# Mutating a minibinder against a clostridial DUF3908 protein

The site on this target, a DUF3908 domain-containing protein from Clostridia, posed a problem of mixed chemistry. Aromatic side chains lay among charged groups and exposed loop backbone, so a binder had to cover greasy surface without stranding polar atoms away from water. All structures and outcomes here were computed rather than measured, and may be mistaken.

Target sequence: MNVDFKEIKDYFYNNRYSNNIARKYAGMFEKVSQVIDEDDILYFYPKYLFVDEQTLQLYFILKNNKFIKVWINGDKHIVIEYFNINRIKSVTYECPLDDYGDYRLTLLFEENVEEITFISKEDTNEGWKYKFDKAIRSIAKYFAQINNHRY

Starting binder, 90 residues: MSLRDRLREVARRMTREELERAADVVEENARIPKQVVFALAAQGGPASILASQLYDALEEAGGDARENRRAIRELLRVLRSELRRKRGRR

Structure prediction before any mutation:
């Protein structure tokens, strides 16, 4: 997978006194741990991990088909948003024809809900893109499987 | 291709400043191998490729402390060797 939730949580925790960014993210991971059981995590996607000019966002697919987005609003609030997978209007998976293309997954929700995108080239840096490609493929497969079970 | 050869191939593309920073990160975090990985990844550029290769090596080792330590030492050796080559041009 791209990275393990606990390993990244530990990384930011261990560096929380070394810089303000690590302290902020350590706080985000701590609040998430209060509402998410690590044993329930099926897929973890840390959008913008290692992207200097972006703010880390955390996405979780849990057991029982729960989908959660976590982000920091301004510098004051950690927002944990719970999505109903049943209200996803469409899932669009784009994969390359060759070895050098980009992987993209787009979740389009009902009206007035911002779409969610996973784009490996944008969501991490050069060294980790391949791992994010694999994560996107795995999440795309998950959504294909849950559609079969629903209908 | 060996881990050393893959690491050296990437290190040769790094600037002197990038190599110095990477070596410092490895030395500062060597007690905890995954901290080396993520600190290098956060550096960006070629250092993130080194981090990704080290991560794969640590995953293959399955948590074996001796193999983890060997991978860290190999990375540091590669960085120091390439840094000496670039410093010789000054």
């Amino acid at each position: 997978m791209n990275v393990d939730f606990k390993e990244i949580k530990d990384y930011f925790y261990n560096n929380r006194y070394s810089n303000n960014i690590a302290r902020k993210y350590a706080g985000m991971f701590e609040k998430v741990s209060q509402v998410i059981d690590e044993d329930d995590i099926l897929y973890f996607y840390p959008k913008y991990l290692f992207v200097d000019e972006q703010t880390l966002q955390l996405y979780f697919i849990l057991k029982n088909n729960k989908f959660i987005k976590v982000w920091i609003n301004g510098d004051k609030h950690i927002v944990i948003e719970y999505f109903n997978i049943n209200r996803i209007k469409s899932v669009t998976y784009e994969c390359p024809l060759d070895d050098y293309g980009d992987y993209r997954l787009t979740l389009l929700f009902e009206e007035n809900v911002e779409e969610i995108t996973f784009i490996s080239k944008e969501d991490t840096n050069e060294g980790w893109k391949y791992k994010f490609d694999k994560a996107i493929r795995s999440i795309a497969k998950y959504f294909a499987q849950i559609n079969n079970h629903r209908y | 291709m060996s881990l050393r050869d893959r690491l050296r191939e990437v290190a040769r593309r790094m600037t002197r400043e990038e190599l110095e920073r990477a070596a410092d990160v490895v030395e500062e975090n060597a007690r905890i191998p995954k901290q080396v990985v993520f600190a290098l990844a956060a550096q960006g550029g070629p250092a993130s490729i080194l981090a990704s290769q080290l991560y794969d090596a640590l995953e293959e080792a399955g948590g074996d402390a001796r193999e983890n330590r060997r991978a860290i030492r190999e990375l540091l050796r590669v960085l120091r060797s390439e840094l000496r080559r670039k410093r010789g041009r000054r």

The binder met the target with its third and fourth helices. Helix 3 lay against the target's E7, I8, Y11, F50 and W128, while helix 4 followed the target's E126 to K131 stretch and also reached E7. Each step was made on the template, meaning the best design up to that point.

## Step 1: F38→V

F38→V, in helix 3, gave a binder predicted to be far looser than the template. The phenylalanine had nestled among the target's E7, I8, Y11 and W128. Valine kept E7 and Y11 and picked up F50, but lost I8 and W128, and neighbouring polar contacts rearranged. A short, branched side chain probably could not fill the ring's space, and it also suits a helix less well. F38 stayed.

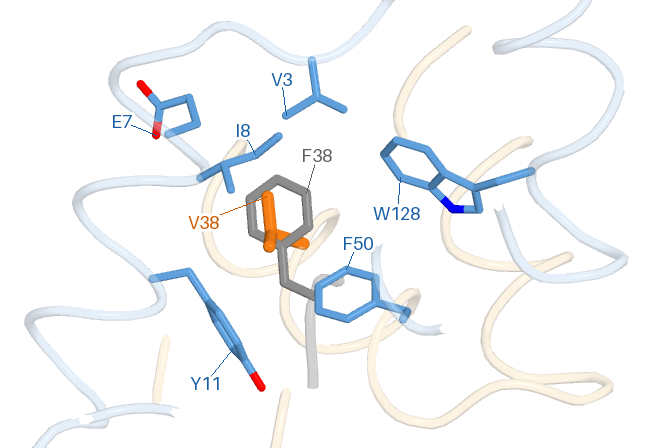
F38→V, with the old side chain in gray, the new one in orange and target residues V3, E7, I8, Y11, F50 and W128 in blue. These views use one predicted model apiece and draw its polar contacts as dashes; a bond that most other predictions lack is treated as absent in the text.

## Step 2: A42→F

A42→F, one turn further along helix 3, seemed to enhance the computed affinity. Alanine had only grazed the target's Y11, F50 and D52, whereas phenylalanine settled against Y11, F12 and F50. The binder's F38 meanwhile traded target W128 for F50. The new ring plausibly covered an aromatic patch that a methyl group had left open. This design became the template.

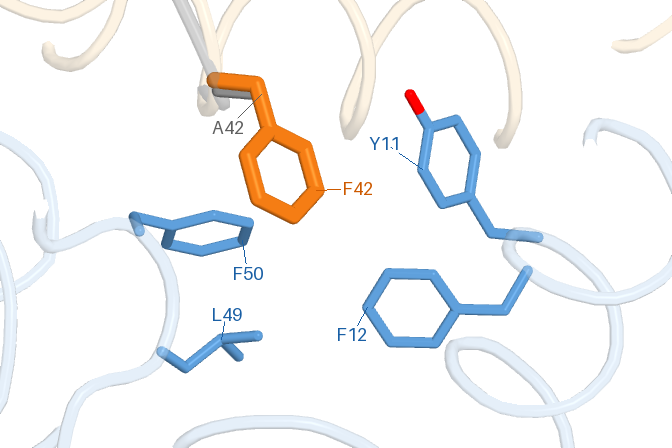
A42→F beside target residues Y11, F12, L49 and F50.

## Step 3: L83→T

The binder was next modified by L83→T, and its predicted affinity held about steady. This helix 5 position made no lasting contact with the target as either residue, and only minor contacts shifted elsewhere. The mutation was not carried forward.

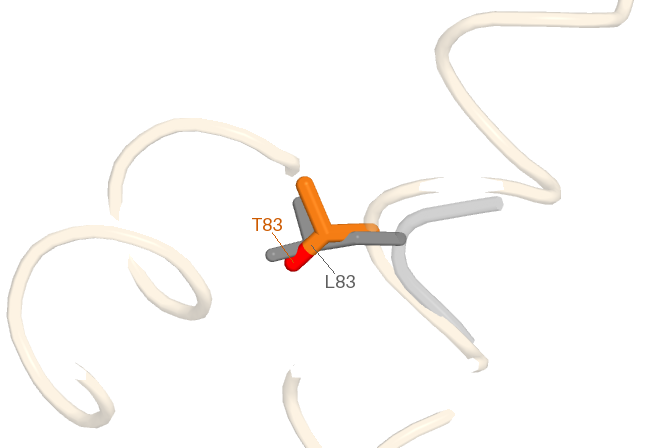
L83→T, with no target residue near enough to be drawn.

## Step 4: K34→L and A39→D

With K34→L and A39→D, both in helix 3, the modelled interface was likely better than the template's. Leucine still rested against the target's E7 but gave up the lysine's salt bridge to it. Aspartate formed a hydrogen bond to target Y11, which alanine had scarcely reached. The binder's Y55 gained packing against target V3 and E7, and the binder's E59 no longer sat close to the like charge of E7.

The new hydrogen bond, the added packing or the eased repulsion could each have helped, and neither mutation was tried alone. Both entered the template.

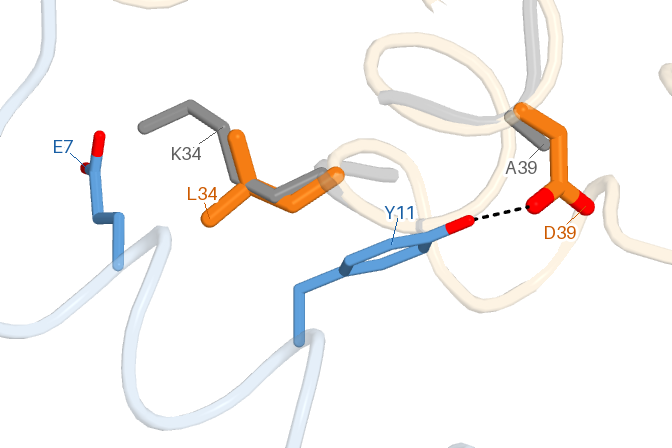
K34→L and A39→D with target residues E7 and Y11.

## Step 5: A41→P and F42→D

The predicted grip of the variant carrying A41→P and F42→D loosened drastically, and it could not be placed reliably on the target. In helix 3, A41 had touched the target's F50 and W128 and made a backbone hydrogen bond to N125, while F42 had covered the aromatic patch. Proline tends to disrupt a helix, and aspartate would put a charge among rings, so either might have been responsible. The template was unchanged.

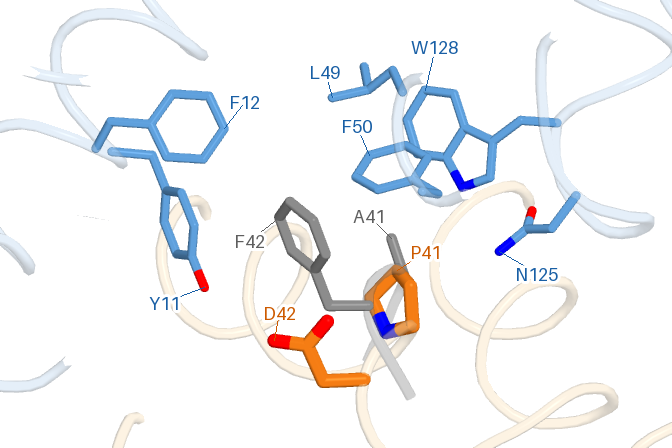
A41→P and F42→D, laid onto the earlier design's pose, with target residues Y11, F12, L49, F50, N125 and W128.

## Step 6: F42→V and S48→Y

Pairing F42→V with S48→Y made binding probably far looser than the template's, by prediction. No convincing bound arrangement emerged. Valine could hardly have matched the ring's reach across the target's Y11, F12 and F50. In helix 4, tyrosine may have crowded the loop where serine had hydrogen-bonded to the backbone of target G127. The two effects could not be separated, and neither mutation was kept.

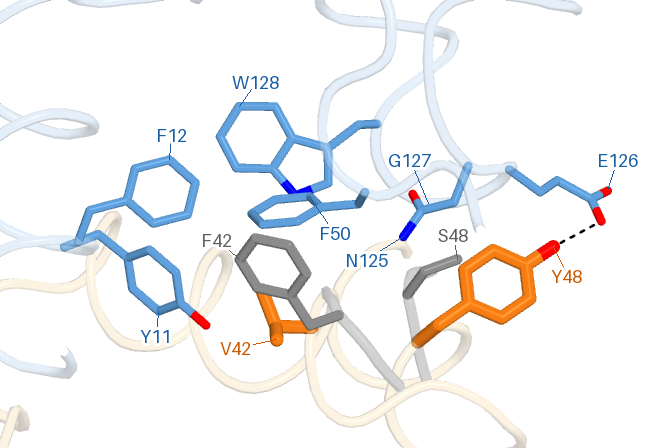
F42→V and S48→Y with target residues Y11, F12, F50 and N125 through W128.

## Step 7: I49→Y

I49→Y, in helix 4, seemed to leave the modelled affinity intact. Tyrosine lay against the target's E126 and G127 just as isoleucine had, while the binder's S52 lost its packing against G127. The larger side chain apparently found nothing more to hold, and the template retained I49.

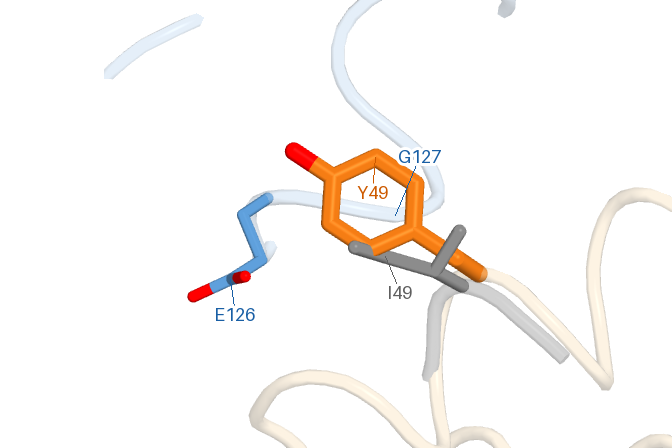
I49→Y against target residues E126 and G127.

## Step 8: Q35→K

After Q35→K in helix 3, the computed affinity stayed roughly level. Lysine preserved the glutamine's hydrogen bond to the target's N15 and leaned on N15 instead of Y11, while the binder's Y55 lost touch with target V3. The added charge found no salt bridge, which may be why it brought no benefit. Q35 remained.

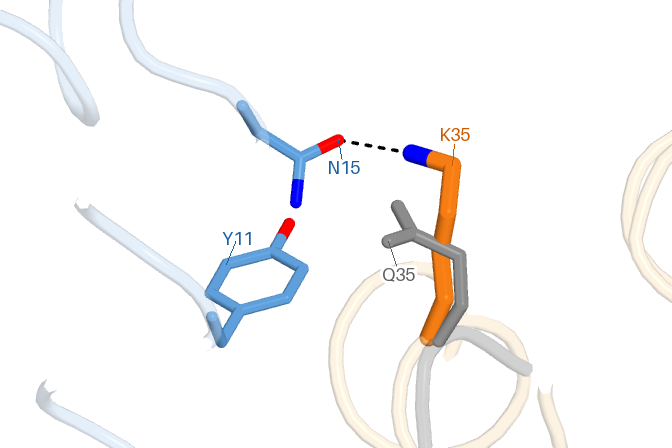
Q35→K near target residues Y11 and N15.

## Step 9: S48→T and Y55→Q

For S48→T with Y55→Q, both in helix 4, the predicted interface was likely worse than the template's. Threonine kept the hydrogen bond to the target's G127 backbone and added contact with N125. The tyrosine had spanned target V3, E7, W128 and K131, with hydrogen bonds to E7 and the D4 backbone. Glutamine hydrogen-bonded to W128 and K131 and still touched W128, but let go of the target's N-terminal segment.

Losing that span seemed the likelier cause, although no variant isolated it. Both mutations were dropped.

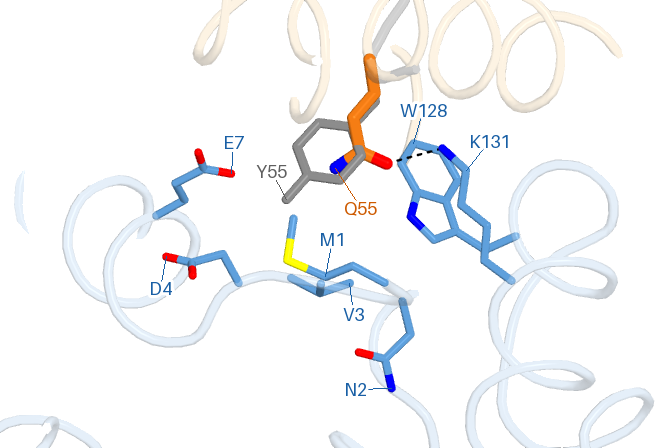
Y55→Q with target residues M1 through D4, E7, W128 and K131.

## Step 10: Q35→R and R69→A

With Q35→R and R69→A, the modelled grip neither tightened nor loosened appreciably. Arginine at 35 behaved much like lysine, keeping the hydrogen bond to the target's N15 and shifting its packing from Y11 to N15. Position 69, in helix 5, had no persistent target contact before or after. The template stood.

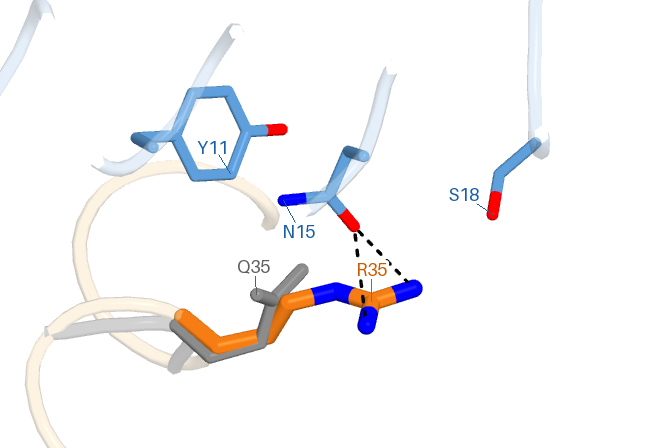
Q35→R with target residues Y11, N15 and S18.

## Step 11: D39→N

D39→N, in helix 3, was probably indistinguishable from the template in predicted binding. The amide hydrogen-bonded to the target's Y11 as the carboxylate had, suggesting that a negative charge was not required here. The template kept D39.

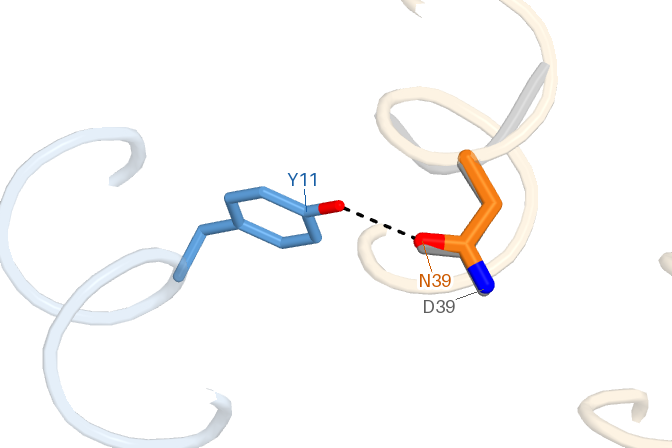
D39→N next to target residue Y11.

## Step 12: Q35→R

Q35→R alone appeared to preserve the computed affinity. This time arginine touched both Y11 and N15 of the target, again with the hydrogen bond to N15. Every side chain tried at this helix 3 position supplied that bond, which may explain their similar showing. The mutation was not adopted.

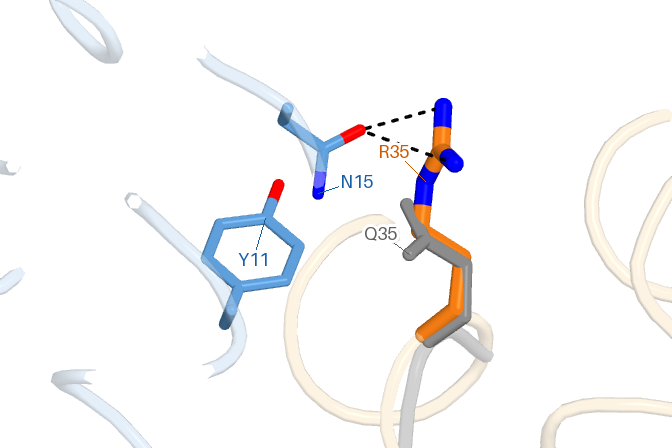
Q35→R alongside target residues Y11 and N15.

## Step 13: D56→Y

When D56→Y was introduced in helix 4, the predicted affinity fell. Aspartate had formed a salt bridge with the target's K131, and tyrosine found no stable partner. The binder's S52 also lost its hydrogen bonds to K131 and its packing against target G127. A new salt bridge between binder R13 and target E126 apparently did not compensate. D56 probably helped hold K131 within a small polar network, and it was retained.

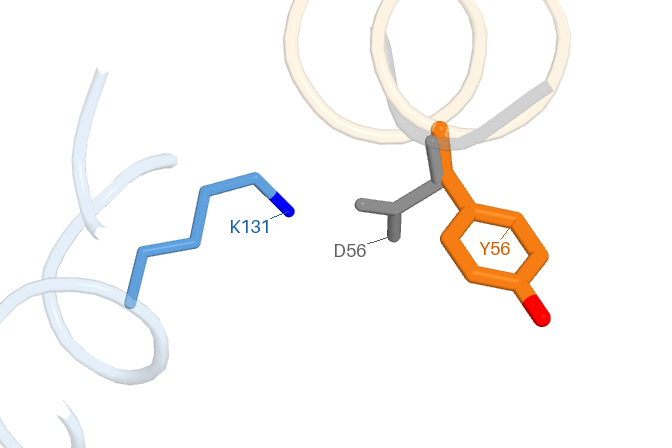
D56→Y with target residue K131.

## Step 14: G45→D

G45→D, in the loop between helices 3 and 4, gave a modelled interface likely equal to the template's. Glycine had only brushed the target's E126. Aspartate pressed against it and hydrogen-bonded to its backbone, but also brought two negative charges together. Other contacts shifted too, including a new salt bridge from binder R13 to E126. Gains and costs may have cancelled, and G45 stayed.

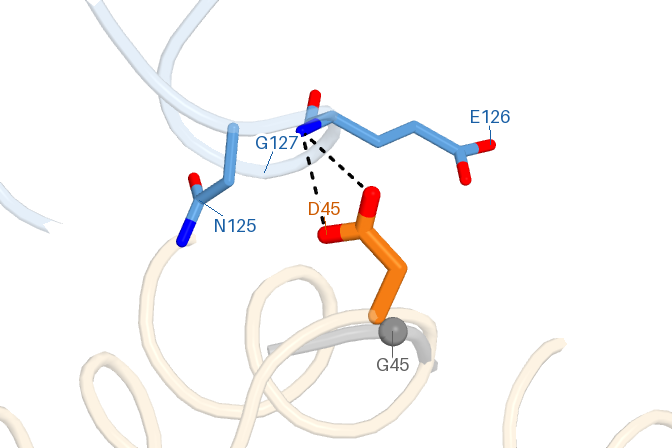
G45→D beside target residues N125, E126 and G127.

## Step 15: F42→L and D56→Y

Under F42→L and D56→Y together, the expected grip weakened severely, leaving no dependable bound pose. The mutations removed both the helix 3 ring facing the target's Y11, F12 and F50 and the helix 4 charge facing K131. D56→Y alone had done less harm, so leucine probably added to the damage, at least in this combination. It may have fitted the aromatic patch less well than a flat ring, but there were no reliable contacts to confirm that. Neither mutation was kept.

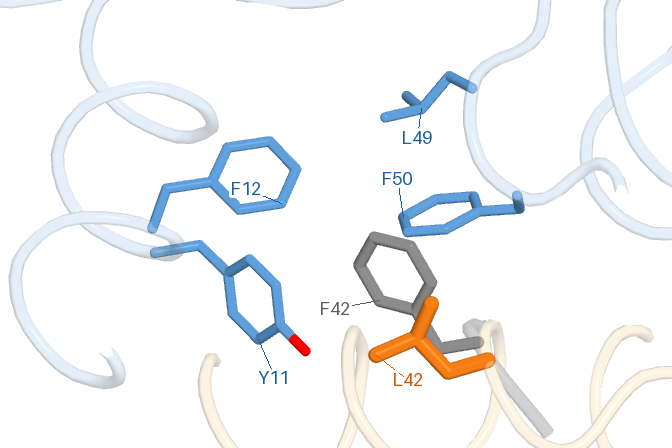
F42→L with target residues Y11, F12, L49 and F50.

## The design carrying K34→L, A39→D and A42→F

The best design was the template from step 4. It was predicted to bind better than the starting design, and its interface was modelled with confidence.

Final sequence: MSLRDRLREVARRMTREELERAADVVEENARIPLQVVFDLAFQGGPASILASQLYDALEEAGGDARENRRAIRELLRVLRSELRRKRGRR

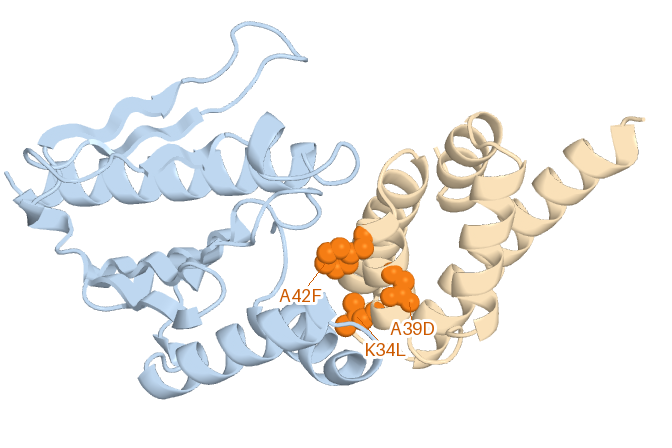
The whole final complex, with the target in pale blue, the binder in pale orange and the side chains changed from the start as orange spheres.

## What the predictions favored

The predictions favored aromatic rings at binder positions 38 and 42, gathered around the target's Y11 and F50, and probably tyrosine at 55, spanning from the target's N-terminal segment to W128. Beside these, binder V37 and A41 supplied compact nonpolar contact with W128. Among polar groups, they favored aspartate at 56, which shared target K131 with binder S52, while a small hydroxyl side chain at 48 met the target's G127 backbone. Leucine at 34 and a hydrogen-bonding residue at 39 were supported only as a pair.

Binder position 35 accepted several long polar side chains, and 49 took isoleucine or tyrosine. The changes to avoid were shrinking F38 to valine and replacing the charge at 56 with tyrosine. On the less certain evidence of paired mutations, the predictions also argued against giving up the ring at 42 or 55, and against proline at 41 or a bulky residue at 48.